# Side-chain requirements of an antibody Fv against an Acinetobacter SinR family protein

A site made of a helix face and an adjoining acidic loop poses two chemical problems. A binder must cover nonpolar surface on the helix, and it must replace the hydrogen bonds that nearby polar groups would otherwise make with water. Here the site belongs to a SinR family protein from Acinetobacter, and the binder is an antibody Fv. All structures and binding outcomes are computed, and none is measured.

Target sequence: MAVYSITYDLIKTKDYEKLFKGIELISGGNWARPTASQWLISSTKTSAQVRDYLLGCIDTDDKLFVVEIKPDTWASWNISKNVESWFLKPSI

Starting Fv: VH: QVQLQESGAGLVKPSETLSLTCGVAGGSVSFKFLSWIRQPPGKGLEWIGEIIDEDVTNYNPSLKSRVTISVDTSKSQFSLKLSSVTAADTAVYYCARGSSELRNPGILAYWGQGTLVTVSS VL: DIQMTQSPSILSASVGDRVTITCRASQSIKKYLAWYQQKPGKAPTLVIYDASNLQSGVPSRFSGTESGTEFTLTISSLQPDDFATYYCQQQASRPFTFGQGTKLEIK

Predicted complex (target, then binder):
């Protein structure tokens, strides 16, 4: 299991709904959303597999970055308790 | 090396469903951009749609909701269904796959040989 | 949808000629354009991707360039094997539309 941070910029006025549904599906529902443009997921997939899957949810000129993070070394400010509690789950 | 092969019925009656399968040898279908393209006789190419894995699909709006693309990872195959066909759907149908080395999801690096499907009574 | 307009529809040329085929996009597609070659009765084959990158195994006489929304495929010295129909395809926004094609014929 790896924890990924997914960040994005959709350049055109595009409905984010397809991207968000894609993130929910590839994560198997194991996700948190710290900011409007950032999701955290836990997954058995590689970062390349996550990226390639999500490329089907965005346009080619949109930006997408998938990076693995250490789930036990983080700091936050003004982030919801639900997101902070996500890091404490046994599956993380 | 990756090789694609279309199969399915070459003759389909009007109002019925066109159904094709693409077998993929020498490569994976998992997390690949899997596409269908068609070409009416003597005419240009038309992108039908794509699937990535099992549940990310994108279809050409010109075909409305008549298109379903699906993948069977265990058989290394993906499929096209086009419902309610008419004579206008007569075409050579190609399957194609993206290359993970190129990273651009729209690049169709591998193509099947194509199969003619005729819609006729 | 992004419309791709190819010109000319038919191009007659002789072996050894330098030929150019043009494709224009109805809006910005940046570099996200591919060129395909198709011979009669055969599947298309990829020639150029991302506007200017030559696909592996394609002869160096083929090249691609872009200027704004116009894209050009150039064959520097035409060979007998190059007589075919050429298609551009934009790969920026779905549906990934093709140009109408350019038939390159022997003069």
């Amino acid at each position: 299991m790896a924890v990924y941070s997914i960040t994005y910029d959709l350049i055109k006025t595009k409905d984010y709904e397809k991207l968000f549904k894609g993130i929910e599906l590839i994560s198997g529902g194991n996700w948190a959303r710290p900011t409007a443009s950032q999701w955290l997921i836990s997954s058995t997939k590689t970062s390349a597999q996550v990226r390639d899957y999500l490329l089907g949810c965005i346009d080619t000129d949109d930006k997408l970055f998938v990076v693995e993070i250490k789930p036990d070394t983080w700091a936050s400010w003004n982030i919801s308790k639900n997101v902070e509690s996500w890091f404490l789950k046994p599956s993380i | 090396q990756v090789q694609l092969q279309e199969s399915g019925a070459g003759l389909v009656k009007p109002s019925e469903t066109l159904s094709l399968t693409c077998g993929v040898a020498g490569g994976s279908v998992s997390f690949k951009f899997l596409s269908w393209i068609r070409q009416p006789p003597g005419k240009g190419l038309e992108w039908i749609g794509e699937i990535i894995d099992e549940d990310v699909t994108n279809y050409n709006p010109s075909l409305k909701s008549r298109v379903t693309i699906s993948v069977d990872t265990s058989k290394s195959q993906f499929s096209l269904k086009l419902s309610s066909v008419t004579a206008a759907d007569t075409a050579v149908y190609y399957c194609a796959r993206g290359s993970s080395e190129l990273r651009n999801p729209g690049i169709l690096a591998y193509w099947g040989q194509g199969t003619l499907v005729t819609v006729s009574s | 949808d992004i419309q791709m307009t190819q010109s000319p529809s038919i191009l007659s040329a002789s072996v050894g000629d330098r030929v150019t085929i043009t494709c224009r996009a109805s809006q910005s597609i940046k570099k996200y354009l591919a060129w395909y070659q198709q011979k009669p009765g055969k599947a298309p084959t990829l020639v150029i991707y991302d506007a200017s990158n030559l696909q592996s195994g394609v002869p160096s006489r083929f090249s691609g360039t872009e200027s704004g929304t116009e894209f050009t495929l150039t064959i520097s010295s035409l060979q007998p094997d190059d007589f075919a129909t050429y298609y551009c395809q934009q790969q920026a926004s779905r549906p990934f539309t093709f140009g109408q094609g350019t038939k390159l014929e022997i003069k």

Numbering is sequential along each chain. Binder residues carry the prefix VH or VL, and unprefixed residues belong to the target. Each trial is compared with the baseline, the best design up to that point.

## The heavy-chain loops and light-chain periphery

Trial 1 combines VH F33→L and VH R103→Y, and the predicted outcome for target engagement is a large loss. In the baseline, VH F33 rests against D52 and L55, while VH R103 lies against the like-charged R51. The variant cannot be placed reliably on the target. Either lost aromatic packing or a poorly accommodated tyrosine could be responsible, and neither mutation is kept.

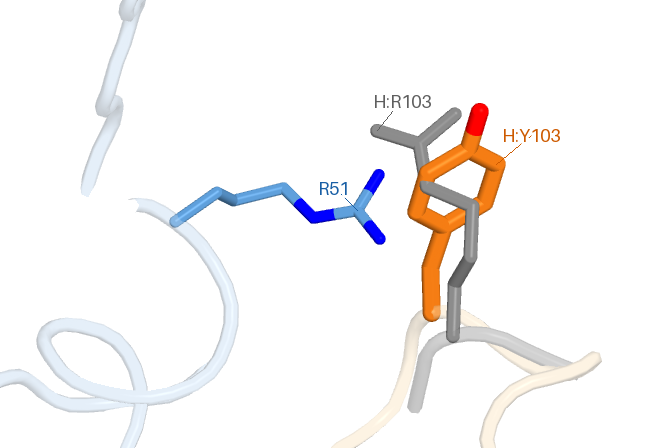
VH R103→Y near target R51, with the old side chain gray, the new one orange and the target blue. In every panel, a dashed line is a polar contact in that particular model; the text follows the consensus of the predictions, so the two can differ.

In trial 2, swapping in VL N53→S is expected to leave binding about equally good. Neither side chain at this CDR-L2 position makes a persistent target contact, so the baseline stands.

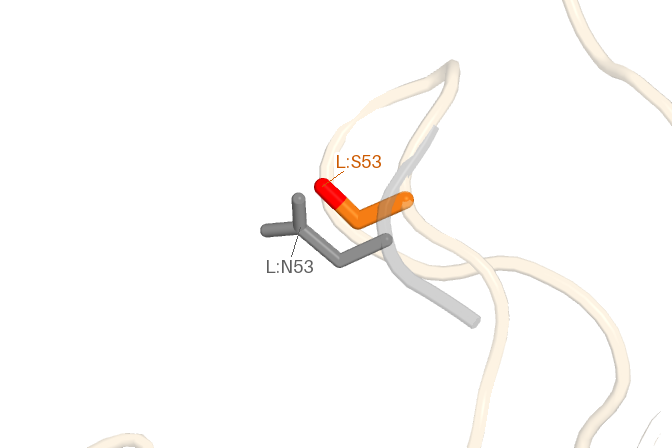
VL N53→S, with no target residue near enough to draw.

## CDR-L3 and CDR-L1 at the acidic loop

Should VL N53→S and VL A92→V be adopted together, as in trial 3, the target is predicted to be held more tightly. VL A92 already forms a main-chain hydrogen bond with the T60 backbone. Valine retains it, also bonds to T60 through its own backbone in another way, and packs against D61. Since the serine is neutral alone, valine probably supplies the gain. Both mutations enter the baseline.

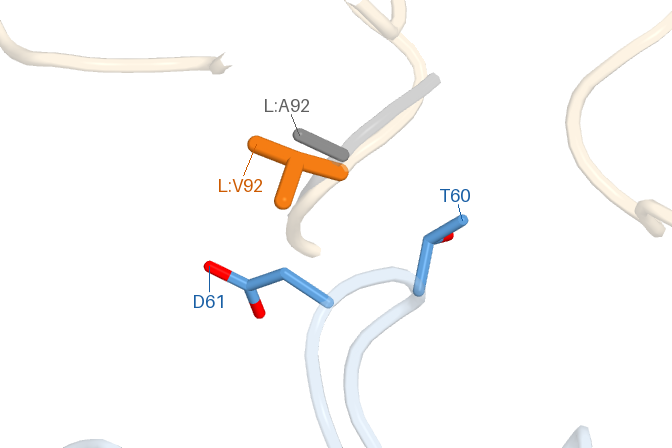
VL A92→V beside target T60 and D61.

Under VL S93→R and VL R94→S in trial 4, modelled binding is severely impaired. VL S93 only grazes D59, whereas VL R94 lies over G56 and hydrogen-bonds to the backbones of L55 and I58. The variant has no dependable binding geometry and is dropped. Losing those bonds is a plausible cause, but the paired mutations cannot be separated here.

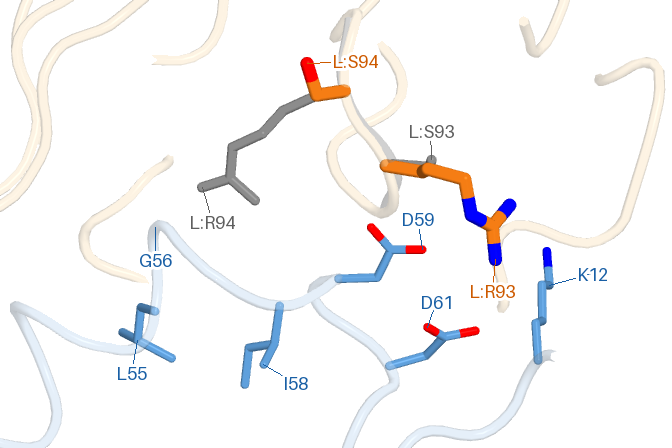
VL S93→R and VL R94→S overlaid on the earlier pose, near target K12, L55, G56, I58, D59 and D61.

Carrying VL Y32→T in trial 5, the Fv forms a much weaker predicted interaction than the baseline. The CDR-L1 tyrosine spans T60 and D61, but threonine reaches only T60. VL K30 also loses its packing against D61, and VL V92 loses a hydrogen bond to T60. The ring appears to support its neighbours' contacts and is retained.

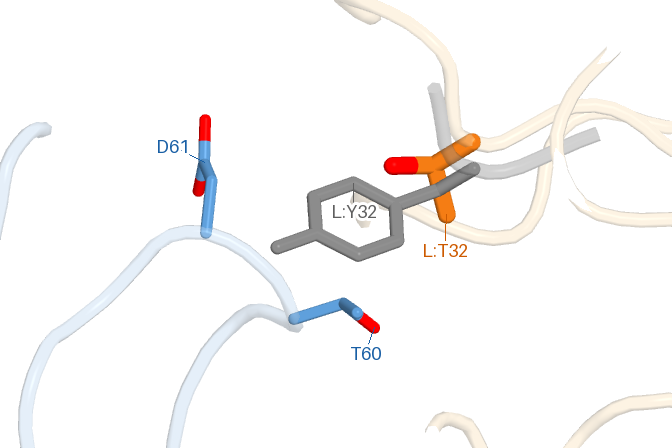
VL Y32→T beside target T60 and D61.

The computed outcome of VL R94→N in trial 6 is a large loss. No reliable complex emerges, and arginine stays. Asparagine can donate hydrogen bonds, but it is probably too short to bridge the L55 and I58 carbonyls. Removing this arginine could therefore be enough to explain trial 4.

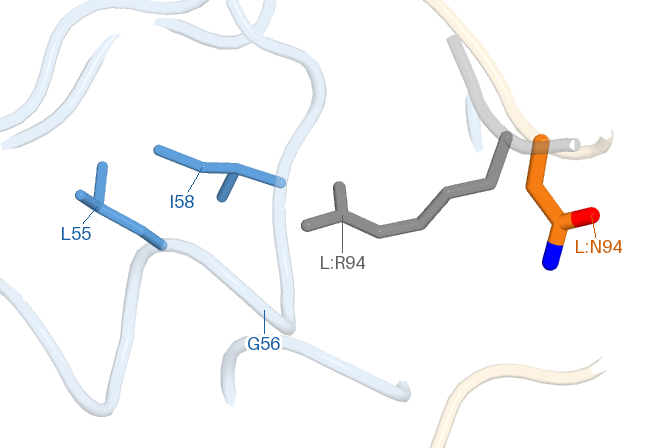
VL R94→N overlaid on the earlier pose, near target L55, G56 and I58.

In trial 7, introducing VL V92→S is predicted to make the Fv a weaker binder. The backbone hydrogen bonds to T60 survive, but packing against D61 disappears. This suggests that the nonpolar bulk of valine contributes, and valine is kept.

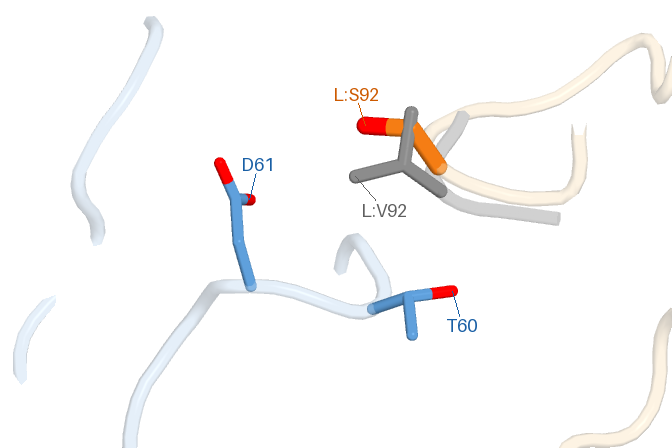
VL V92→S beside target T60 and D61.

## Packing around Y53, G56 and T60

With VH V56→G in trial 8, the target is expected to be held far more weakly. This CDR-H2 valine covers Y53, G56 and C57, whereas glycine just brushes Y53. Hydrogen bonds from VH D55 to Y53 and from the VH T57 backbone to K18 also vanish. Elsewhere, VL K30 gains a salt bridge with D61, VL S93 bonds to D59, and the charge of VH R103 no longer crowds R51. These changes apparently cannot replace the helix contacts, so valine stays.

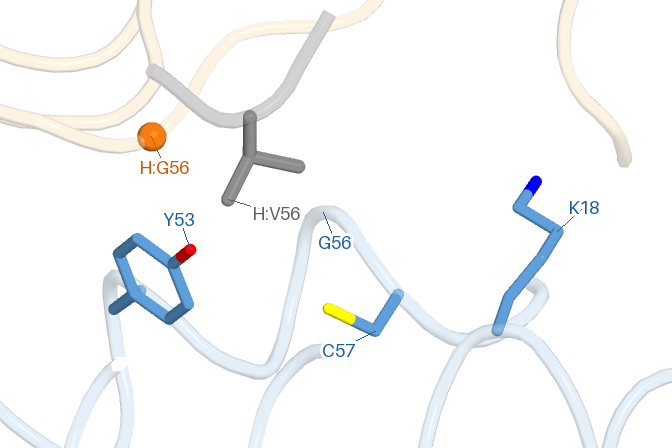
VH V56→G among target K18, Y53, G56 and C57.

Predicted binding under VH G106→L in trial 9 is improved. The CDR-H3 glycine has no lasting target contact, while leucine lightly touches T60 and VH I52 gains packing against Y53. Such a light touch explains little by itself, so leucine may also restrict the loop or help seat the Fv. It joins the baseline.

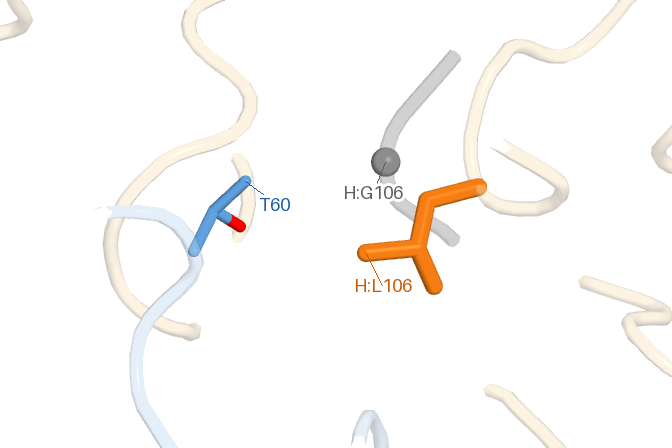
VH G106→L near target T60.

Bearing VL V92→Y in trial 10, the Fv has a far weaker computed interaction than the baseline. Valine fits against T60 and D61, but the tyrosine variant finds no well-defined placement and is discarded. The ring is probably too large for a position where the two backbones meet.

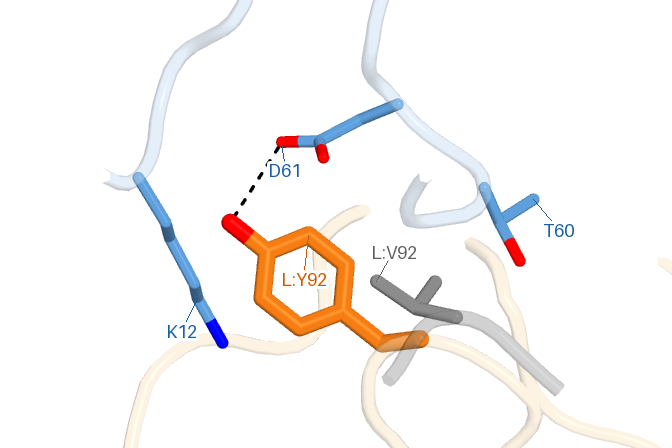
VL V92→Y near target K12, T60 and D61.

The predicted result of VH V56→I in trial 11 is essentially no change. Valine now packs against Y53 and G56, and isoleucine extends this to C57, but VH I52 loses its packing against Y53 and G56. The extra carbon seems only to redistribute contact between neighbours, and valine is retained.

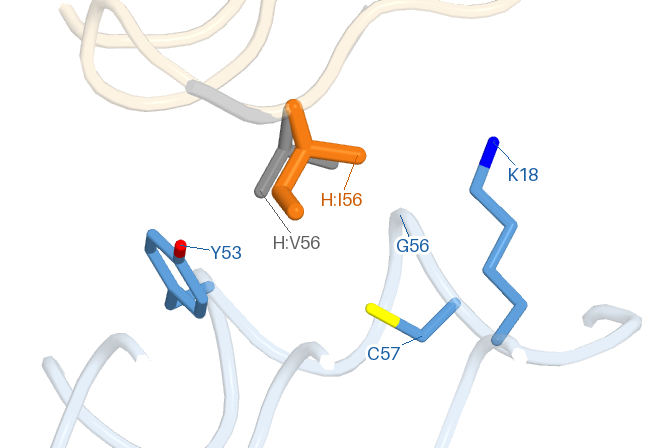
VH V56→I among target K18, Y53, G56 and C57.

## CDR-L3 along D59 to D61

In trial 12, the reversion VL V92→A is expected to leave a weaker binder. Alanine keeps the hydrogen bonds to T60 but gives up D61. Closer packing of VH L106 against T60 and a new bond from VL S93 to D59 evidently do not compensate. Valine remains, and its advantage over both alanine and serine most likely lies in side-chain packing.

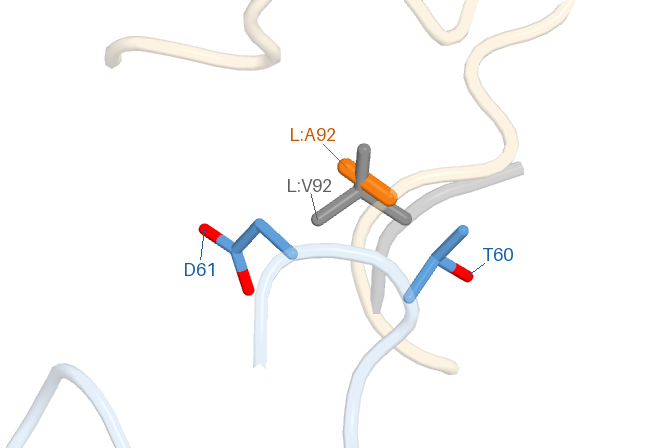
VL V92→A beside target T60 and D61.

Should VL S93→K be adopted, as in trial 13, the modelled hold on the target tightens. Serine only skims K12 and D59, whereas lysine lies against D59. Its length and positive charge plausibly suit the acidic loop, although no salt bridge is seen. Lysine is carried forward.

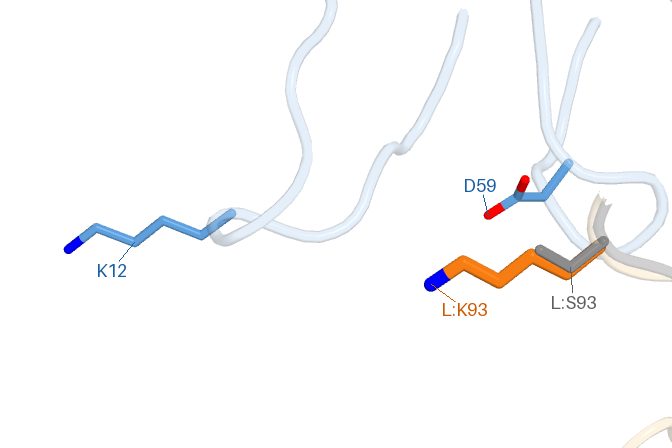
VL S93→K near target K12 and D59.

Under VL Q91→L in trial 14, predicted binding is roughly preserved. Both residues hydrogen-bond to T60 through their main chain, which may explain why a polar side chain and a nonpolar one perform alike. The baseline keeps glutamine.

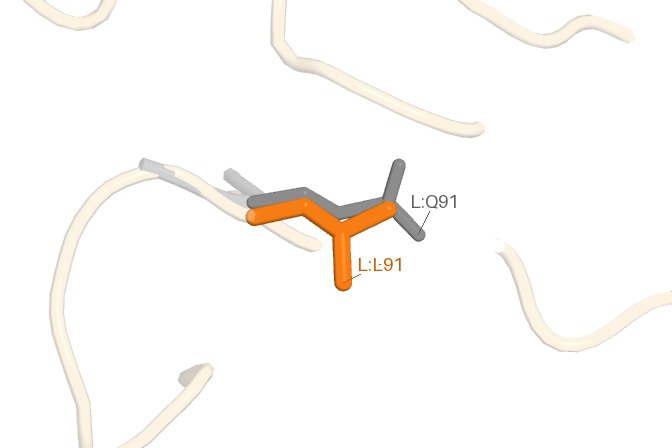
VL Q91→L, with no target residue drawn.

## Charged and polar groups facing the helices

Carrying VH N58→D in trial 15, the Fv is predicted to interact much more weakly than the baseline. Asparagine hydrogen-bonds to K18 and the G56 backbone. Aspartate forms a salt bridge with K18 but lacks the amide donor needed for a backbone carbonyl. The charge pair appears to be a poor exchange for that bond, so asparagine stays.

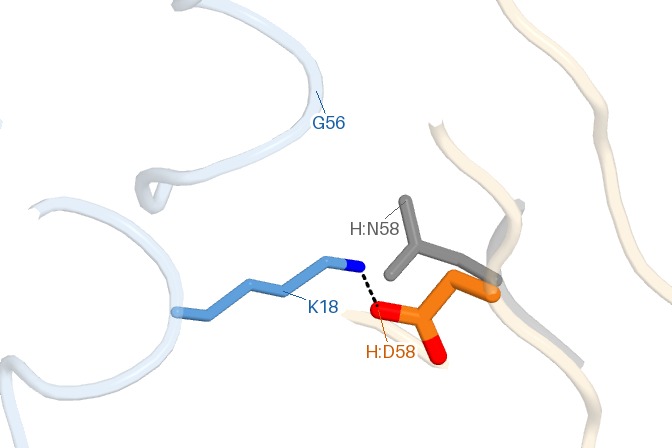
VH N58→D beside target K18 and G56.

Trial 16 pairs VH D55→F with VL R94→Q, and the computed outcome is a large loss. Phenylalanine keeps contact with Y53 and reaches L25, but forfeits the hydrogen bond to Y53. Glutamine merely grazes G56, I58 and D59, without the bonds that arginine makes to the target backbone. VH F31 gains packing against K45 and Q49, as does VH F33 against G56. The result fits the earlier sensitivity of VL R94, although the phenylalanine's share is unresolved. Neither mutation is kept.

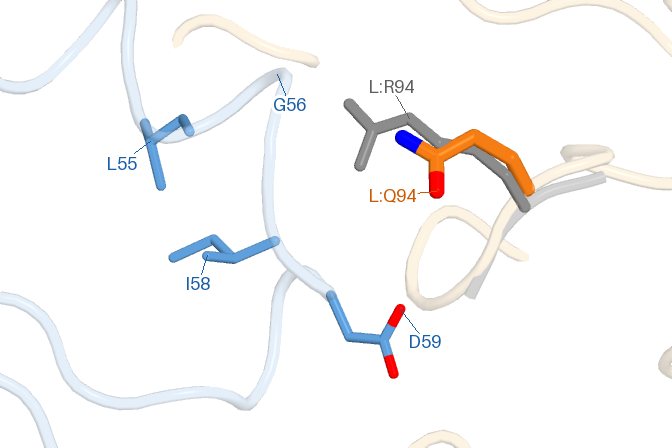
VL R94→Q near target L55, G56, I58 and D59.

In trial 17, substituting VH R103→E is expected to leave an about equally good binder. Arginine makes only marginal contact with R51 in this baseline, and glutamate forms no stable contact despite its complementary charge. The position seems too peripheral for charge reversal to help, and the baseline is unchanged.

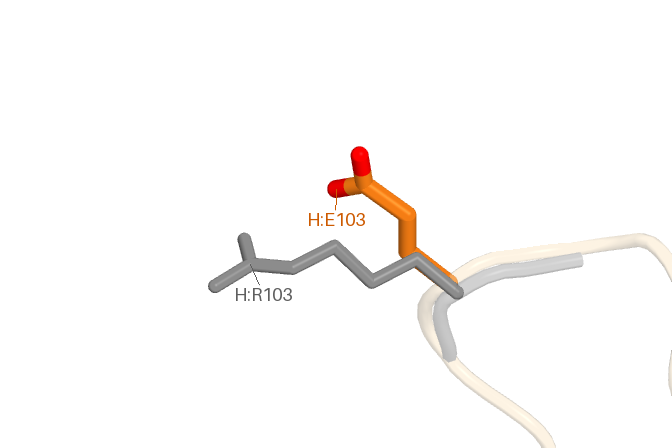
VH R103→E, with no target residue near enough to draw.

With VH I52→E and VH D53→R in trial 18, the target is predicted to be held far more weakly. Isoleucine covers Y53 and G56, whereas glutamate retains only Y53, and arginine loses the aspartate's contact with that ring. The Fv shifts on the target, and VH D55 also stops packing against Y53. Disruption around this tyrosine is the likely cause, but neither mutation is isolated, and both are dropped.

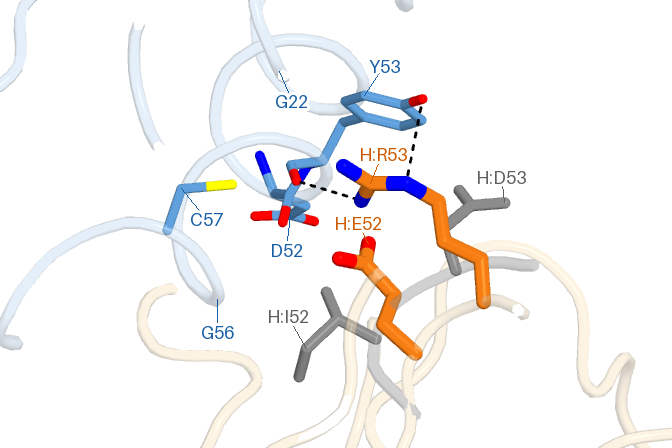
VH I52→E and VH D53→R near target G22, D52, Y53, G56 and C57.

## The whole interface

The best design is the baseline established in trial 13, carrying VH G106→L, VL N53→S, VL A92→V and VL S93→K. Its predicted binding is far better than that of the starting Fv, and its interface is modelled with moderate confidence.

Final Fv: VH: QVQLQESGAGLVKPSETLSLTCGVAGGSVSFKFLSWIRQPPGKGLEWIGEIIDEDVTNYNPSLKSRVTISVDTSKSQFSLKLSSVTAADTAVYYCARGSSELRNPLILAYWGQGTLVTVSS VL: DIQMTQSPSILSASVGDRVTITCRASQSIKKYLAWYQQKPGKAPTLVIYDASSLQSGVPSRFSGTESGTEFTLTISSLQPDDFATYYCQQQVKRPFTFGQGTKLEIK

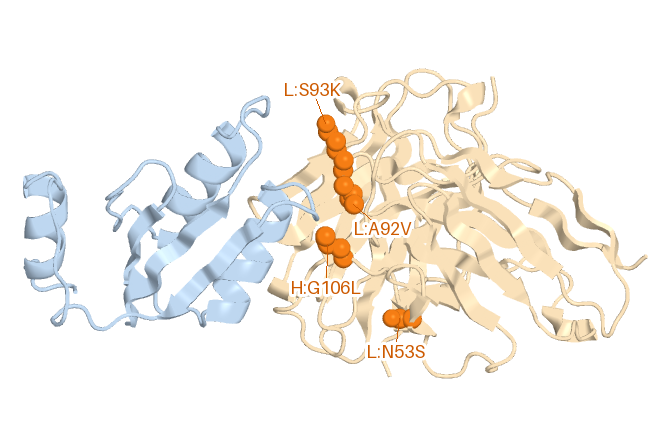
The final complex, with the target pale blue, the binder pale orange and side chains that differ from the start as orange spheres.

On the helical face, the predictions favor a branched aliphatic residue, valine or isoleucine, at VH 56 over Y53, G56 and C57. They also favor an amide at VH 58 that bonds to both K18 and the G56 backbone. VH I52, VH D53 and VH D55 around Y53, and VH F33 against D52, seem worth preserving, although each is tested only in combination.

At the acidic loop, the predictions favor arginine at VL 94 to reach the target backbone, tyrosine at VL 32 across T60 and D61, and a compact valine at VL 92. Lysine at VL 93 beside D59 and leucine at VH 106 beside T60 add to modelled binding. VL 53, VL 91 and VH 103 tolerate the single mutations tried, without benefit. The changes to avoid, by these predictions, are shortening VL R94 or VL Y32, removing the VH V56 side chain, making VL V92 smaller or aromatic, and trading the VH N58 bond to the target backbone for a salt bridge.